# An antibody interface with a SnoaL-like domain protein

## The sequences and the site

The target is a SnoaL-like domain protein from Rhodobacterales: MTDSVSQFFAAWADSDPTTRDAAIDESLGTTIFYADPRTEAPLTTADAVKSYVGQFSEMAPGMPVSAVNISTTLNFARATVHFGAGERVQTGQYIADLDDAGKITRLVGFVGMGAPE

The starting binder is an antibody Fv: VH: DVQLQESGPSLVKPSQTLSLTCSVTGDSVDRRSRSWIRKFPGNRLEYMGYVDKSGKVYYNPSLKSRISITRDTSKNQYYLDLNSVTTEDTATYYCANRTPAYWGQGTLVTVSA VL: DIVLTQSPATLSVTPGNSVSLSCRASQSVALSLHWYQQKSHESPRLLIKFANFQDSGIPSRFSGSGSGTDFTLSINSVETEDFGMYFCQQNRSNLPTFGGGTKLEIK

In silico complex, binder last:
């Protein structure tokens, strides 16, 4: 079974809004908090998250997006996420809170790997 | 493939309402956010506003209450109304998606007496 | 409003040479900064999305870099077909905004 974090980010690469929105819904729990450096404010509903991810998919249809190097401690996960591939890949670090069913209740993203300044 | 095509008058008199239509093919008008963007003489671009998938509108504050963006899903079209135009509104008007990744060909609208 | 300031306003270049165009945002747009080309009598064409990703069909001589507030479009070995206007655009905020543009012209 694909974990919810991997499923969520795989949806970013899906240019079909019906299958994309279904995958997002399946990956999210009943309480929702999503933020990354591009969000002006936290997204706290499934509809807001689906709209946000859809804007990315519209601008970059078919761009590979995948969660890699997922580590867990209790109900928390840290994921490295690749946007794109090859030399121009963009990398983010995401911290997820998971509920008892393994669904995402909070997801916060950061640009890059967090290297020292 | 998605195509966007602007239509409407090429000449509008000052104080009148500028009304343009964008016809969408290859996609449903309500499946994506739809926007209007204009380019002034001198090559400055201005994002005028958009209507999102749910029908909610977002307008450039500089256009305040002069602008209205609406859509008609049965005709697969969306519209721009810009009230009380002046010669400063002379521009090439484009329809596009919100991002914008897809643009129409543009239509020049001249405002003059 | 997020204001995007592009510099220089005009850039004259001999074909074959390389150039860099600057875009500075009044506040962070993270990676939500995109570059468009507009030639005379044409609609704008998306070149670079999310700071550094080429749009489909864009020649490899176009590249983008930067994050936050400072962004660069680079054109390696400019060709005669590259002359025209270049705009940066942000869509991090609910209302997208464009920069003032850089005109690339033959020297």
């Amino acid at each position: 079974m694909t974990d919810s974090v991997s499923q969520f980010f795989a949806a970013w690469a899906d240019s079909d809004p019906t299958t994309r929105d279904a995958a997002i819904d399946e990956s999210l729990g009943t309480t929702i908090f999503y933020a990354d450096p591009r969000t002006e404010a936290p997204l706290t509903t499934a509809d807001a998250v689906k709209s946000y991810v859809g804007q990315f998919s519209e601008m970059a249809p078919g761009m590979p997006v995948s969660a890699v190097n997922i580590s867990t401690t209790l109900n928390f996960a840290r994921a490295t996420v690749h946007f794109g591939a090859g030399e121009r890949v963009q990398t983010g670090q995401y911290i997820a809170d998971l509920d008892d069913a393994g669904k995402i209740t909070r997801l916060v993203g950061f640009v890059g790997m967090g290297a020292p300044e | 493939d998605v195509q966007l095509q602007e239509s409407g008058p090429s000449l509008v008199k000052p104080s009148q309402t500028l009304s343009l239509t964008c016809s969408v093919t290859g996609d449903s008008v309500d499946r994506r956010s739809r926007s209007w963007i204009r380019k002034f003489p001198g090559n400055r671009l201005e994002y005028m506003g958009y209507v999102d998938k749910s029908g909610k509108v977002y307008y450039n504050p500089s256009l305040k209450s002069r602008i209205s963006i609406t859509r008609d899903t049965s005709k697969n079209q969306y519209y721009l109304d810009l009230n009380s135009v002046t010669t400063e509104d002379t521009a090439t008007y484009y329809c596009a998606n919100r991002t914008p990744a897809y643009w129409g060909q543009g239509t020049l609208v001249t405002v003059s007496a | 409003d997020i204001v995007l300031t592009q510099s220089p306003a005009t850039l004259s270049v001999t074909p074959g040479n390389s150039v860099s165009l600057s875009c500075r945002a009044s506040q962070s747009v993270a990676l939500s900064l995109h570059w468009y080309q507009q030639k005379s009598h044409e609609s704008p064409r998306l070149l670079i999305k999310f700071a550094n990703f080429q749009d489909s069909g864009i020649p490899s001589r176009f590249s983008g870099s930067g994050s936050g507030t400072d962004f660069t479009l680079s054109i390696n070995s400019v060709e005669t077909e590259d002359f025209g206007m270049y705009f940066c655009q942000q869509n991090r905020s609910n209302l997208p905004t464009f920069g003032g543009g850089t005109k690339l012209e033959i020297k």

All structures and binding changes described here come from computational prediction, not from observation. Numbering is sequential along each chain. Binder residues carry the prefix VH or VL, and unprefixed residues belong to the target.

The site combines a helix bearing Q55, F56, E58 and M59 with loops around P37 and R88. The heavy chain's CDR-H3 meets the helix, while VL H34, VL L46, VL K49 and VL F50 gather around M59. CDR-L1 and CDR-L3 face P37 and R38, and CDR-L2 covers a patch formed by M63, F83, G84, R88 and Q90. Each mutant is built from and compared with the reference, the best design so far, which is initially the starting Fv.

## The light-chain loops at R38 and Q90

Mutant 1 combines VL S32A with VL N52D and is predicted to be severely damaging. In the reference, VL S32 lies against R38, and VL N52 hydrogen-bonds to Q90 and the R88 backbone. Aspartate lacks asparagine's side-chain hydrogen-bond donor, which may matter here, but the mutant has no reliable bound structure in which to check this.

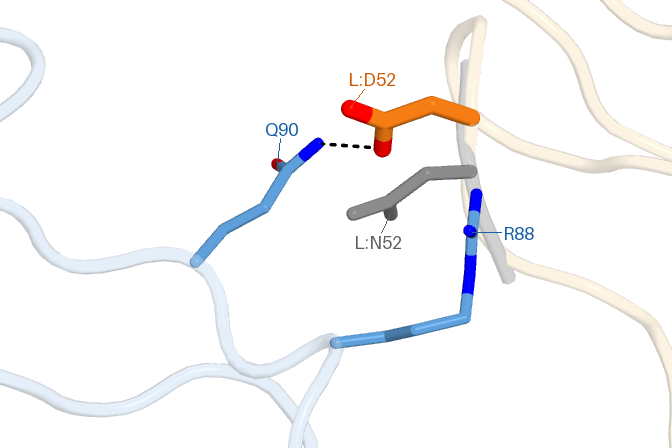
VL N52D is shown beside R88 and Q90, with the old side chain in gray, the new one in orange and target residues in blue. These views use one predicted model apiece and draw its polar contacts as dashes; the discussion ignores those that don't recur across predictions.

Mutant 2 carries VH R31S, VH S33A, VL S32V and VL N52I, and the prediction is again severely damaging. The substitutions alter side chains that meet P17, R38, R88 and Q90, along with VH S33, which has no consistent target contact. The binder cannot be placed with confidence, so the cause remains open.

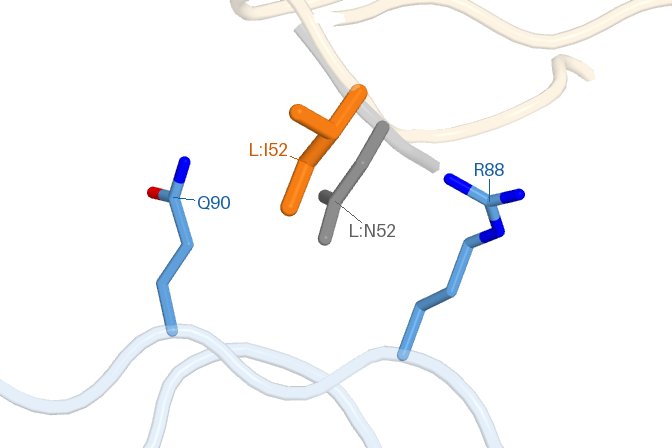
VL N52I is shown with R88 and Q90.

In mutant 3, VH T99A, VL V29I, VL L31H and VL F53Y are together predicted to be highly damaging. VH T99 originally touches M59, VL L31 touches Q90, and VL F53 spans the patch around F83, while VL V29 has no regular partner. Disturbing several regions at once may be responsible, although the new geometry is uncertain.

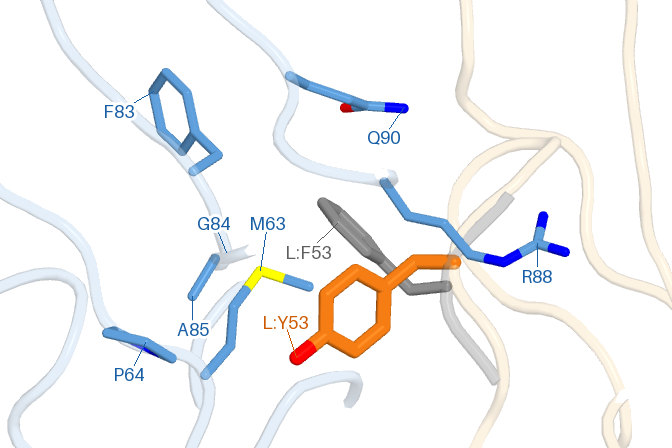
VL F53Y is drawn among M63, F83, G84, R88 and Q90.

Mutant 4, with VH R31S, VL N52I, VL Q54L and VL R92K, is predicted to be damaging. VH S31 loses the contact with P17. VL I52 still meets Q90 and has a backbone hydrogen bond to R88, but its nonpolar side chain cannot hydrogen-bond to Q90. VL L54 stays against R88, and VL K92 stays against R38 without bonding to the P37 backbone. These scattered losses plausibly add up, and the starting Fv remains the reference.

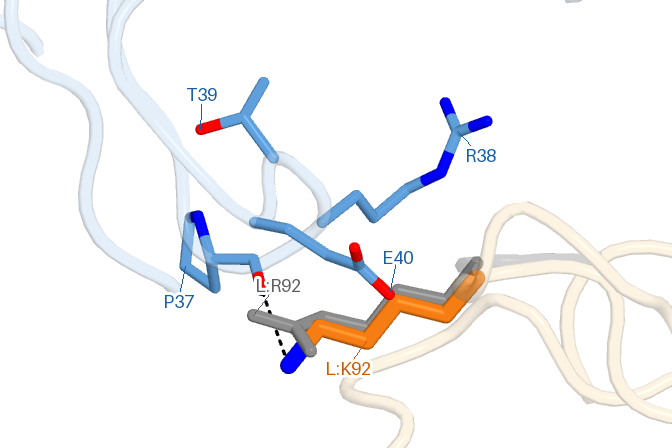
VL R92K is shown beside the target loop from P37 to E40.

Mutant 5 introduces VH A101R, VL L31D, VL R92K and VL N94S, a set predicted to be highly advantageous. Where alanine has no stable contact, the long VH R101 reaches M59 and P61 and hydrogen-bonds to the M59 backbone. VL D31 exchanges leucine's contact with Q90 for a salt bridge to R38. VL K92 keeps the bond to the P37 backbone here, and VL S94 turns a glancing approach to E40 into a backbone hydrogen bond.

Elsewhere, VH T99 gains contact with Q55 and E58, and VH Y102 with E58. VH R32 and VL S32 loosen from E58 and R38 respectively, and VL K49 loses its bond to the M59 backbone. The added reach and charge pairing probably outweigh these losses, though no substitution is isolated. All four are carried into the new reference.

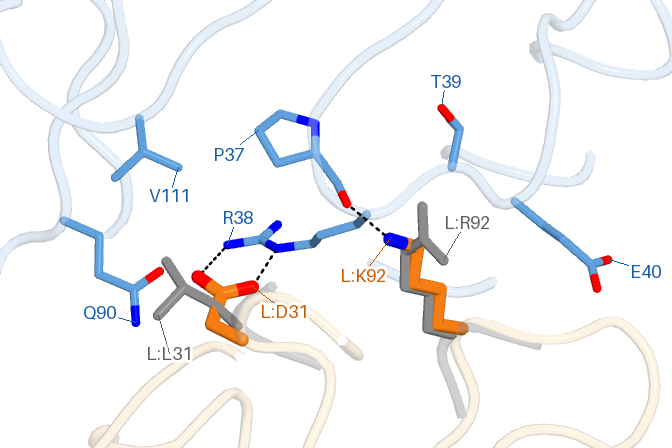
VL R92K and VL L31D are drawn with P37, R38, E40 and Q90.

## The E58 helix and the P37 loop

For mutant 6, VH R32N, VH R101Y, VH Y102H and VL K92E are predicted to be severely damaging. They replace the arginine bonded to the M59 backbone, alter the residues beside E58 and reverse the charge at VL position 92. A glutamate side chain cannot donate a hydrogen bond to the P37 carbonyl, but without a trustworthy complex this is only one possible cause.

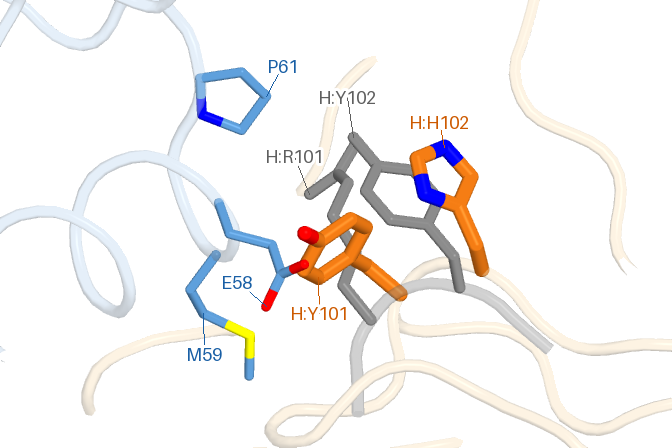
VH R101Y and VH Y102H are superimposed on the reference pose beside E58, M59 and P61.

Mutant 7 pairs VL D31S with VL K92N and is predicted to be damaging. VL S31 hydrogen-bonds to Q90 but gives up the salt bridge to R38, while the shorter VL N92 still touches R38 without bonding to P37. VL S94 also loses its bond to E40, and VL F50 trades R38 for A60. A new hydrogen bond from VL S32 to R38 apparently fails to compensate, suggesting that this loop is better served by the charged pair.

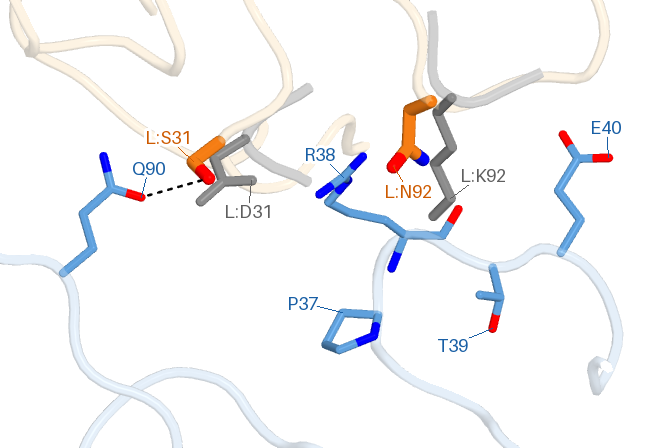
VL K92N and VL D31S appear with P37, R38, E40 and Q90.

The substitutions of mutant 8, VH K53N, VH Y102F, VL A30L and VL K92R, are predicted to be highly damaging. VH K53 forms a salt bridge with D21 in the reference, which asparagine cannot reproduce, and VH Y102 loses its hydroxyl near E58. Leucine may crowd P37 where VL A30 fits, whereas VL K92R restores the starting residue. No dependable structure separates these effects.

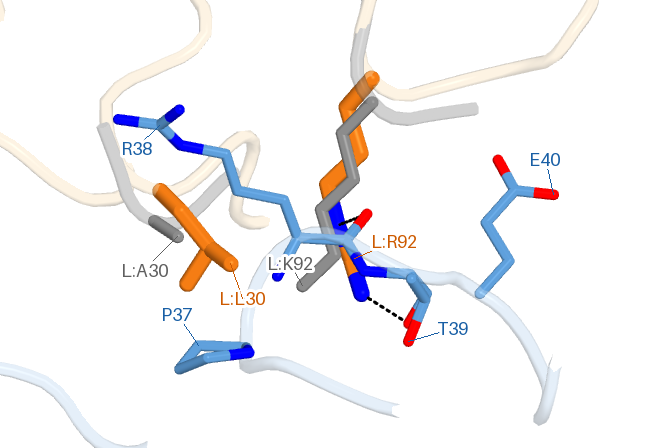
VL K92R and VL A30L are shown along the target loop from P37 to E40.

Mutant 9 contains VH R98P, VL A30L, VL N52H and VL S93D, and its predicted effect is severely damaging. Proline removes the side chain that meets Q55 and constrains the CDR-H3 backbone. The other substitutions add bulk beside P37, replace the amide bonded to Q90 and put an acid near E40. Any could contribute, as the binding mode is unresolved.

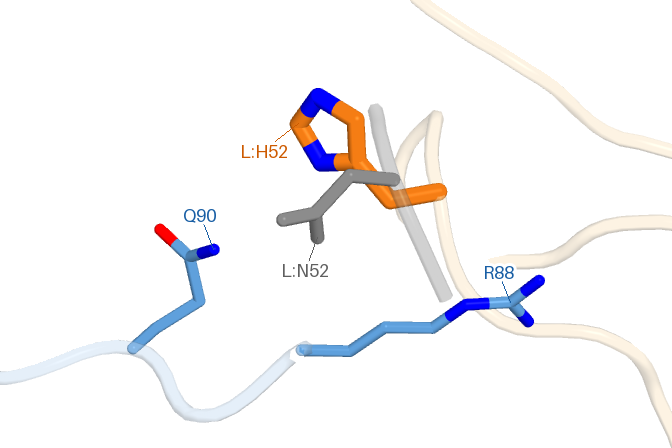
VL N52H is drawn next to R88 and Q90.

Mutant 10, comprising VH N97Y, VL A30L, VL H34R and VL S93E, is also predicted to be severely damaging. VH N97 hydrogen-bonds to E58 in the reference, and VL H34 rests against M59, whose nonpolar side chain may be a poor neighbour for arginine. Again the binder has no convincing placement. VL A30L recurs in mutants 8 to 10, making it suspect without establishing it as the cause.

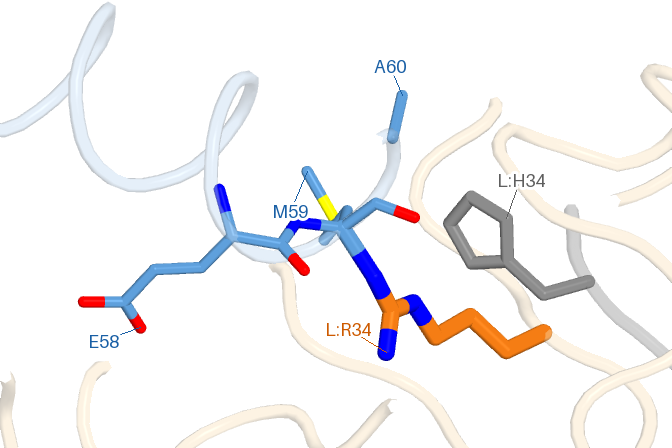
VL H34R is shown with E58, M59 and A60.

## The surface from M59 to Q90

In mutant 11, VL F53Y and VL S93V are predicted to be tolerated, with little net change. VL Y53 retains M63 and R88 but loses F83, G84 and Q90, and VL V93 only grazes E40, as serine does. VL L46 leaves M59, and VL F50 loses its backbone bond to Q90. VH R31 gains a salt bridge to D16, although VH R32 and VH K53 approach the like-charged R20. The contacts do not readily explain the even result, but it suggests that tyrosine alone does not account for mutant 3. Mutant 5 remains the reference.

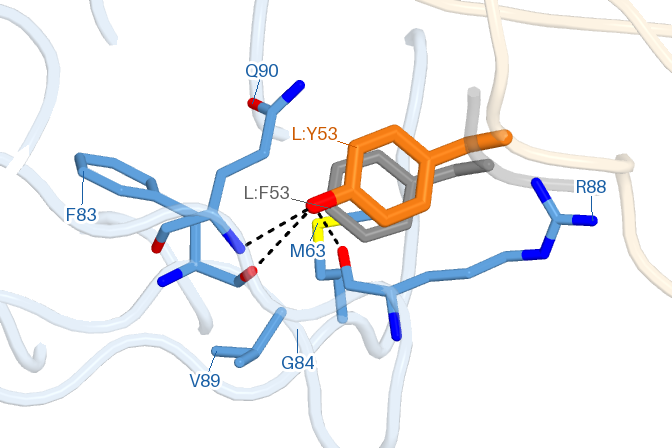
VL F53Y appears with M63, F83, G84, R88 and Q90.

Mutant 12 combines VH P100L with VL N52I and is predicted to be advantageous. Neither residue at VH position 100 makes lasting contact with the target. VL I52 lies against Q90 in place of asparagine's hydrogen bonds to R88 and Q90, and VL D31 now touches and hydrogen-bonds to Q90. Meanwhile, VH R31, VH R98 and VH T99 ease away from P17, Q55 and M59 respectively.

Q90 may suit this division into a nonpolar neighbour and a polar partner, or replacing proline may let CDR-H3 settle differently. Since VL N52I also occurs in mutants 2 and 4, it is no guarantee of a gain. Both substitutions pass into the new reference.

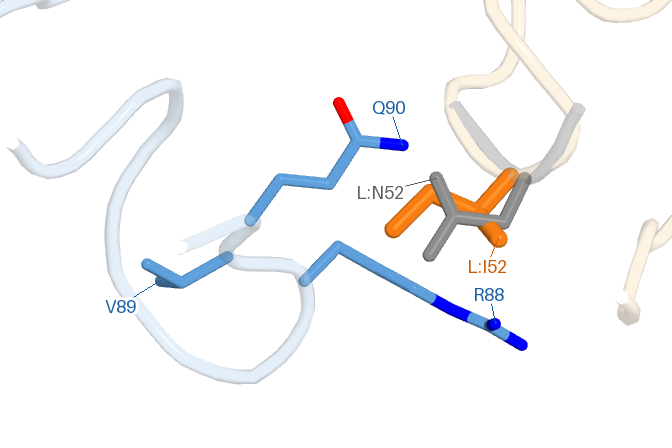
VL N52I is drawn beside R88, V89 and Q90.

Mutant 13 brings VH N97D, VH R101H, VH Y102F and VL D31Y, which are predicted to be highly damaging. VH D97 loses the hydrogen bond to E58, plausibly through repulsion between the acids. VH F102 drifts out of contact, and VH H101 only skims the region where arginine bonds to the M59 backbone. E58 also loses its salt bridge with VH R32 and its hydrogen bond with VH T99. VL Y31 lies against Q90 and V111 but forfeits the R38 salt bridge, so polar contacts recede on both chains.

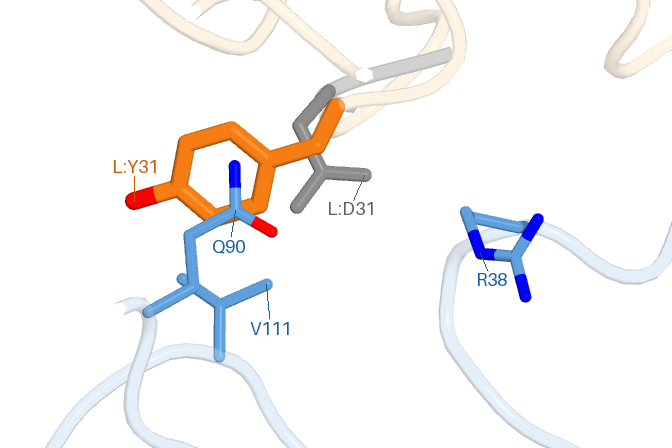
VL D31Y is shown with R38, Q90 and V111.

With VH Y102D, VL D31W, VL H34Y and VL F53V, mutant 14 is predicted to be severely damaging. It places an acid near E58, removes the acid paired with R38, enlarges a neighbour of M59 and shrinks the side chain covering F83. Each is a plausible liability, but the modelled complex is too uncertain to choose among them.

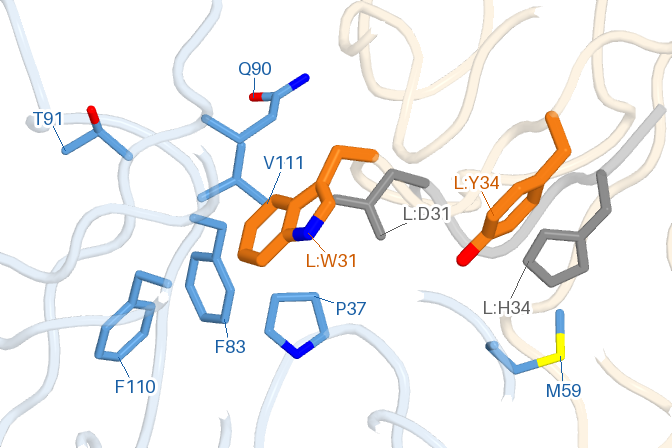
VL D31W and VL H34Y are drawn with P37, M59, F83, Q90 and V111.

## Q55 and the rim of the site

Mutant 15 carries VH K56D, VH T99V, VL A30S and VL S32V and is predicted to be tolerated, leaving binding about level. VH position 56 stays out of contact. VH V99 keeps Q55 and E58 and adds M59, but lacks the hydroxyl for bonding to E58. VL S30 hydrogen-bonds to the P37 backbone, and VL V32 sits more closely against R38. VH R31 regains P17 and VH K53 pairs with D21, while VH N97 leaves E58 and VH R101 loosens against M59. Gains and losses seem to cancel, and the reference stands.

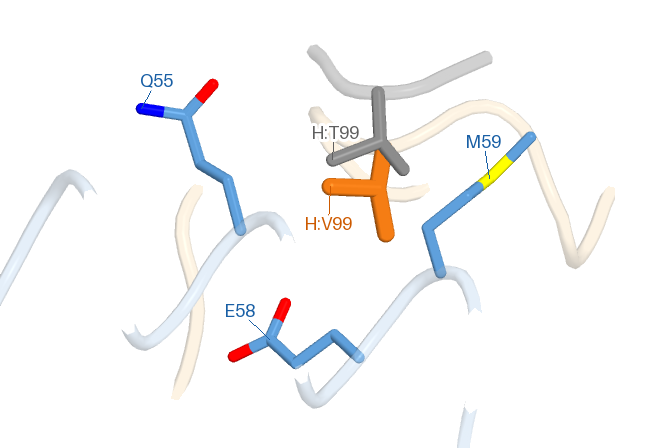
VH T99V is shown beside Q55, E58 and M59.

In mutant 16, the combination of VH R98H, VH T99R, VL F50Q and VL F53I is predicted to be severely damaging. The heavy-chain substitutions alter neighbours of Q55, including the threonine bonded to E58. The light chain loses the ring that meets R38, F56, M59 and A60, as well as the ring over F83. Losing these broad nonpolar surfaces is a likely cause, though no reliable bound arrangement emerges.

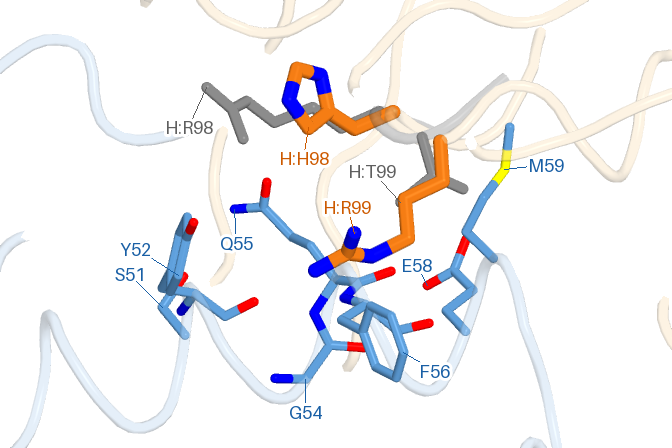
VH T99R and VH R98H are superimposed on the reference pose near Q55, F56, E58 and M59.

Mutant 17 pairs VL A30S with VL S93T and is predicted to be tolerated, with no clear difference. Serine rests against P37 much as alanine does, threonine makes fuller contact with E40, and VH R98 draws closer to Q55. These small additions appear to count for little and are not kept.

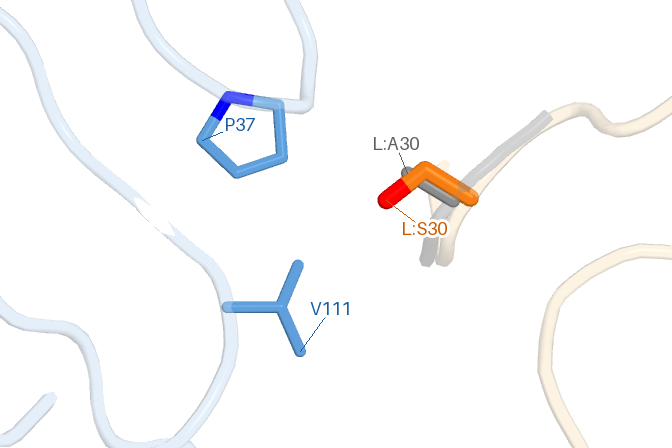
VL A30S is drawn with P37 and V111.

For mutant 18, VH S54K and VL A30S are predicted to be tolerated and essentially neutral. VH K54 forms a salt bridge to D47 from a previously unengaged position, and VL S30 preserves the P37 contact. VH R98 and VH T99 also close on Q55 and M59 respectively. The new ion pair may only repay the cost of displacing water from its charges. Neither substitution is retained.

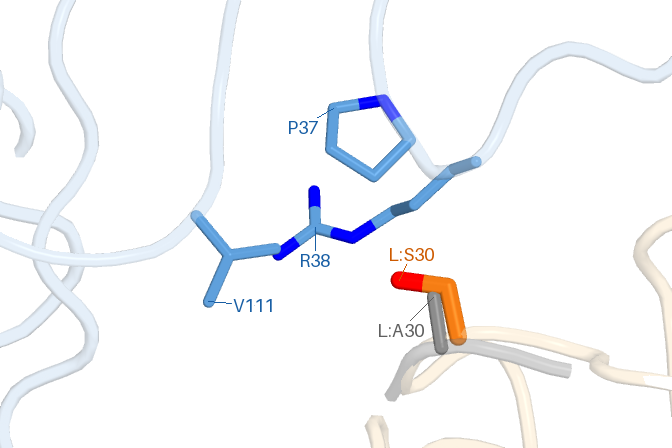
VL A30S appears beside P37, R38 and V111.

## The interface as a whole

The best design overall is mutant 12: VH: DVQLQESGPSLVKPSQTLSLTCSVTGDSVDRRSRSWIRKFPGNRLEYMGYVDKSGKVYYNPSLKSRISITRDTSKNQYYLDLNSVTTEDTATYYCANRTLRYWGQGTLVTVSA VL: DIVLTQSPATLSVTPGNSVSLSCRASQSVADSLHWYQQKSHESPRLLIKFAIFQDSGIPSRFSGSGSGTDFTLSINSVETEDFGMYFCQQNKSSLPTFGGGTKLEIK

It carries VH P100L, VH A101R, VL L31D, VL N52I, VL R92K and VL N94S. Together these are predicted to be highly advantageous relative to the starting Fv, and the interface is modelled with confidence.

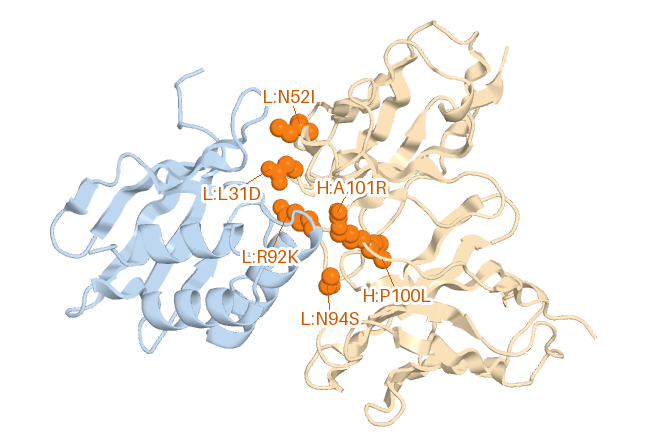
The final complex is shown with the target in pale blue, the binder in pale orange and side chains that differ from the start as orange spheres.

The predictions favor a largely nonpolar centre flanked by complementary polar groups. VL F50 and VL F53 supply aromatic surfaces over M59 and the F83 patch, with tyrosine tolerated at VL position 53 in one combination. VL H34, VL L46 and VL K49 complete the surroundings of M59, and VH R101 provides a long donor that reaches its backbone. E58 is met by positive charge and hydrogen-bond donors from VH R32, VH N97 and VH T99.

On the other flank, the favored arrangement has an acid at VL position 31 for R38 and Q90, with VL I52 alongside Q90. A long basic side chain at VL position 92 reaches the P37 backbone, a small residue at VL position 30 fits beside P37, and VL S94 hydrogen-bonds to E40.

The predictions disfavor combinations that put acids near E58, add bulk at VL positions 30, 31 or 34, remove the CDR-L2 rings or replace VH R101. Extra salt bridges at the rim bring no evident gain. Because every mutant changes several residues, these preferences are better supported as combinations than as rules for single positions.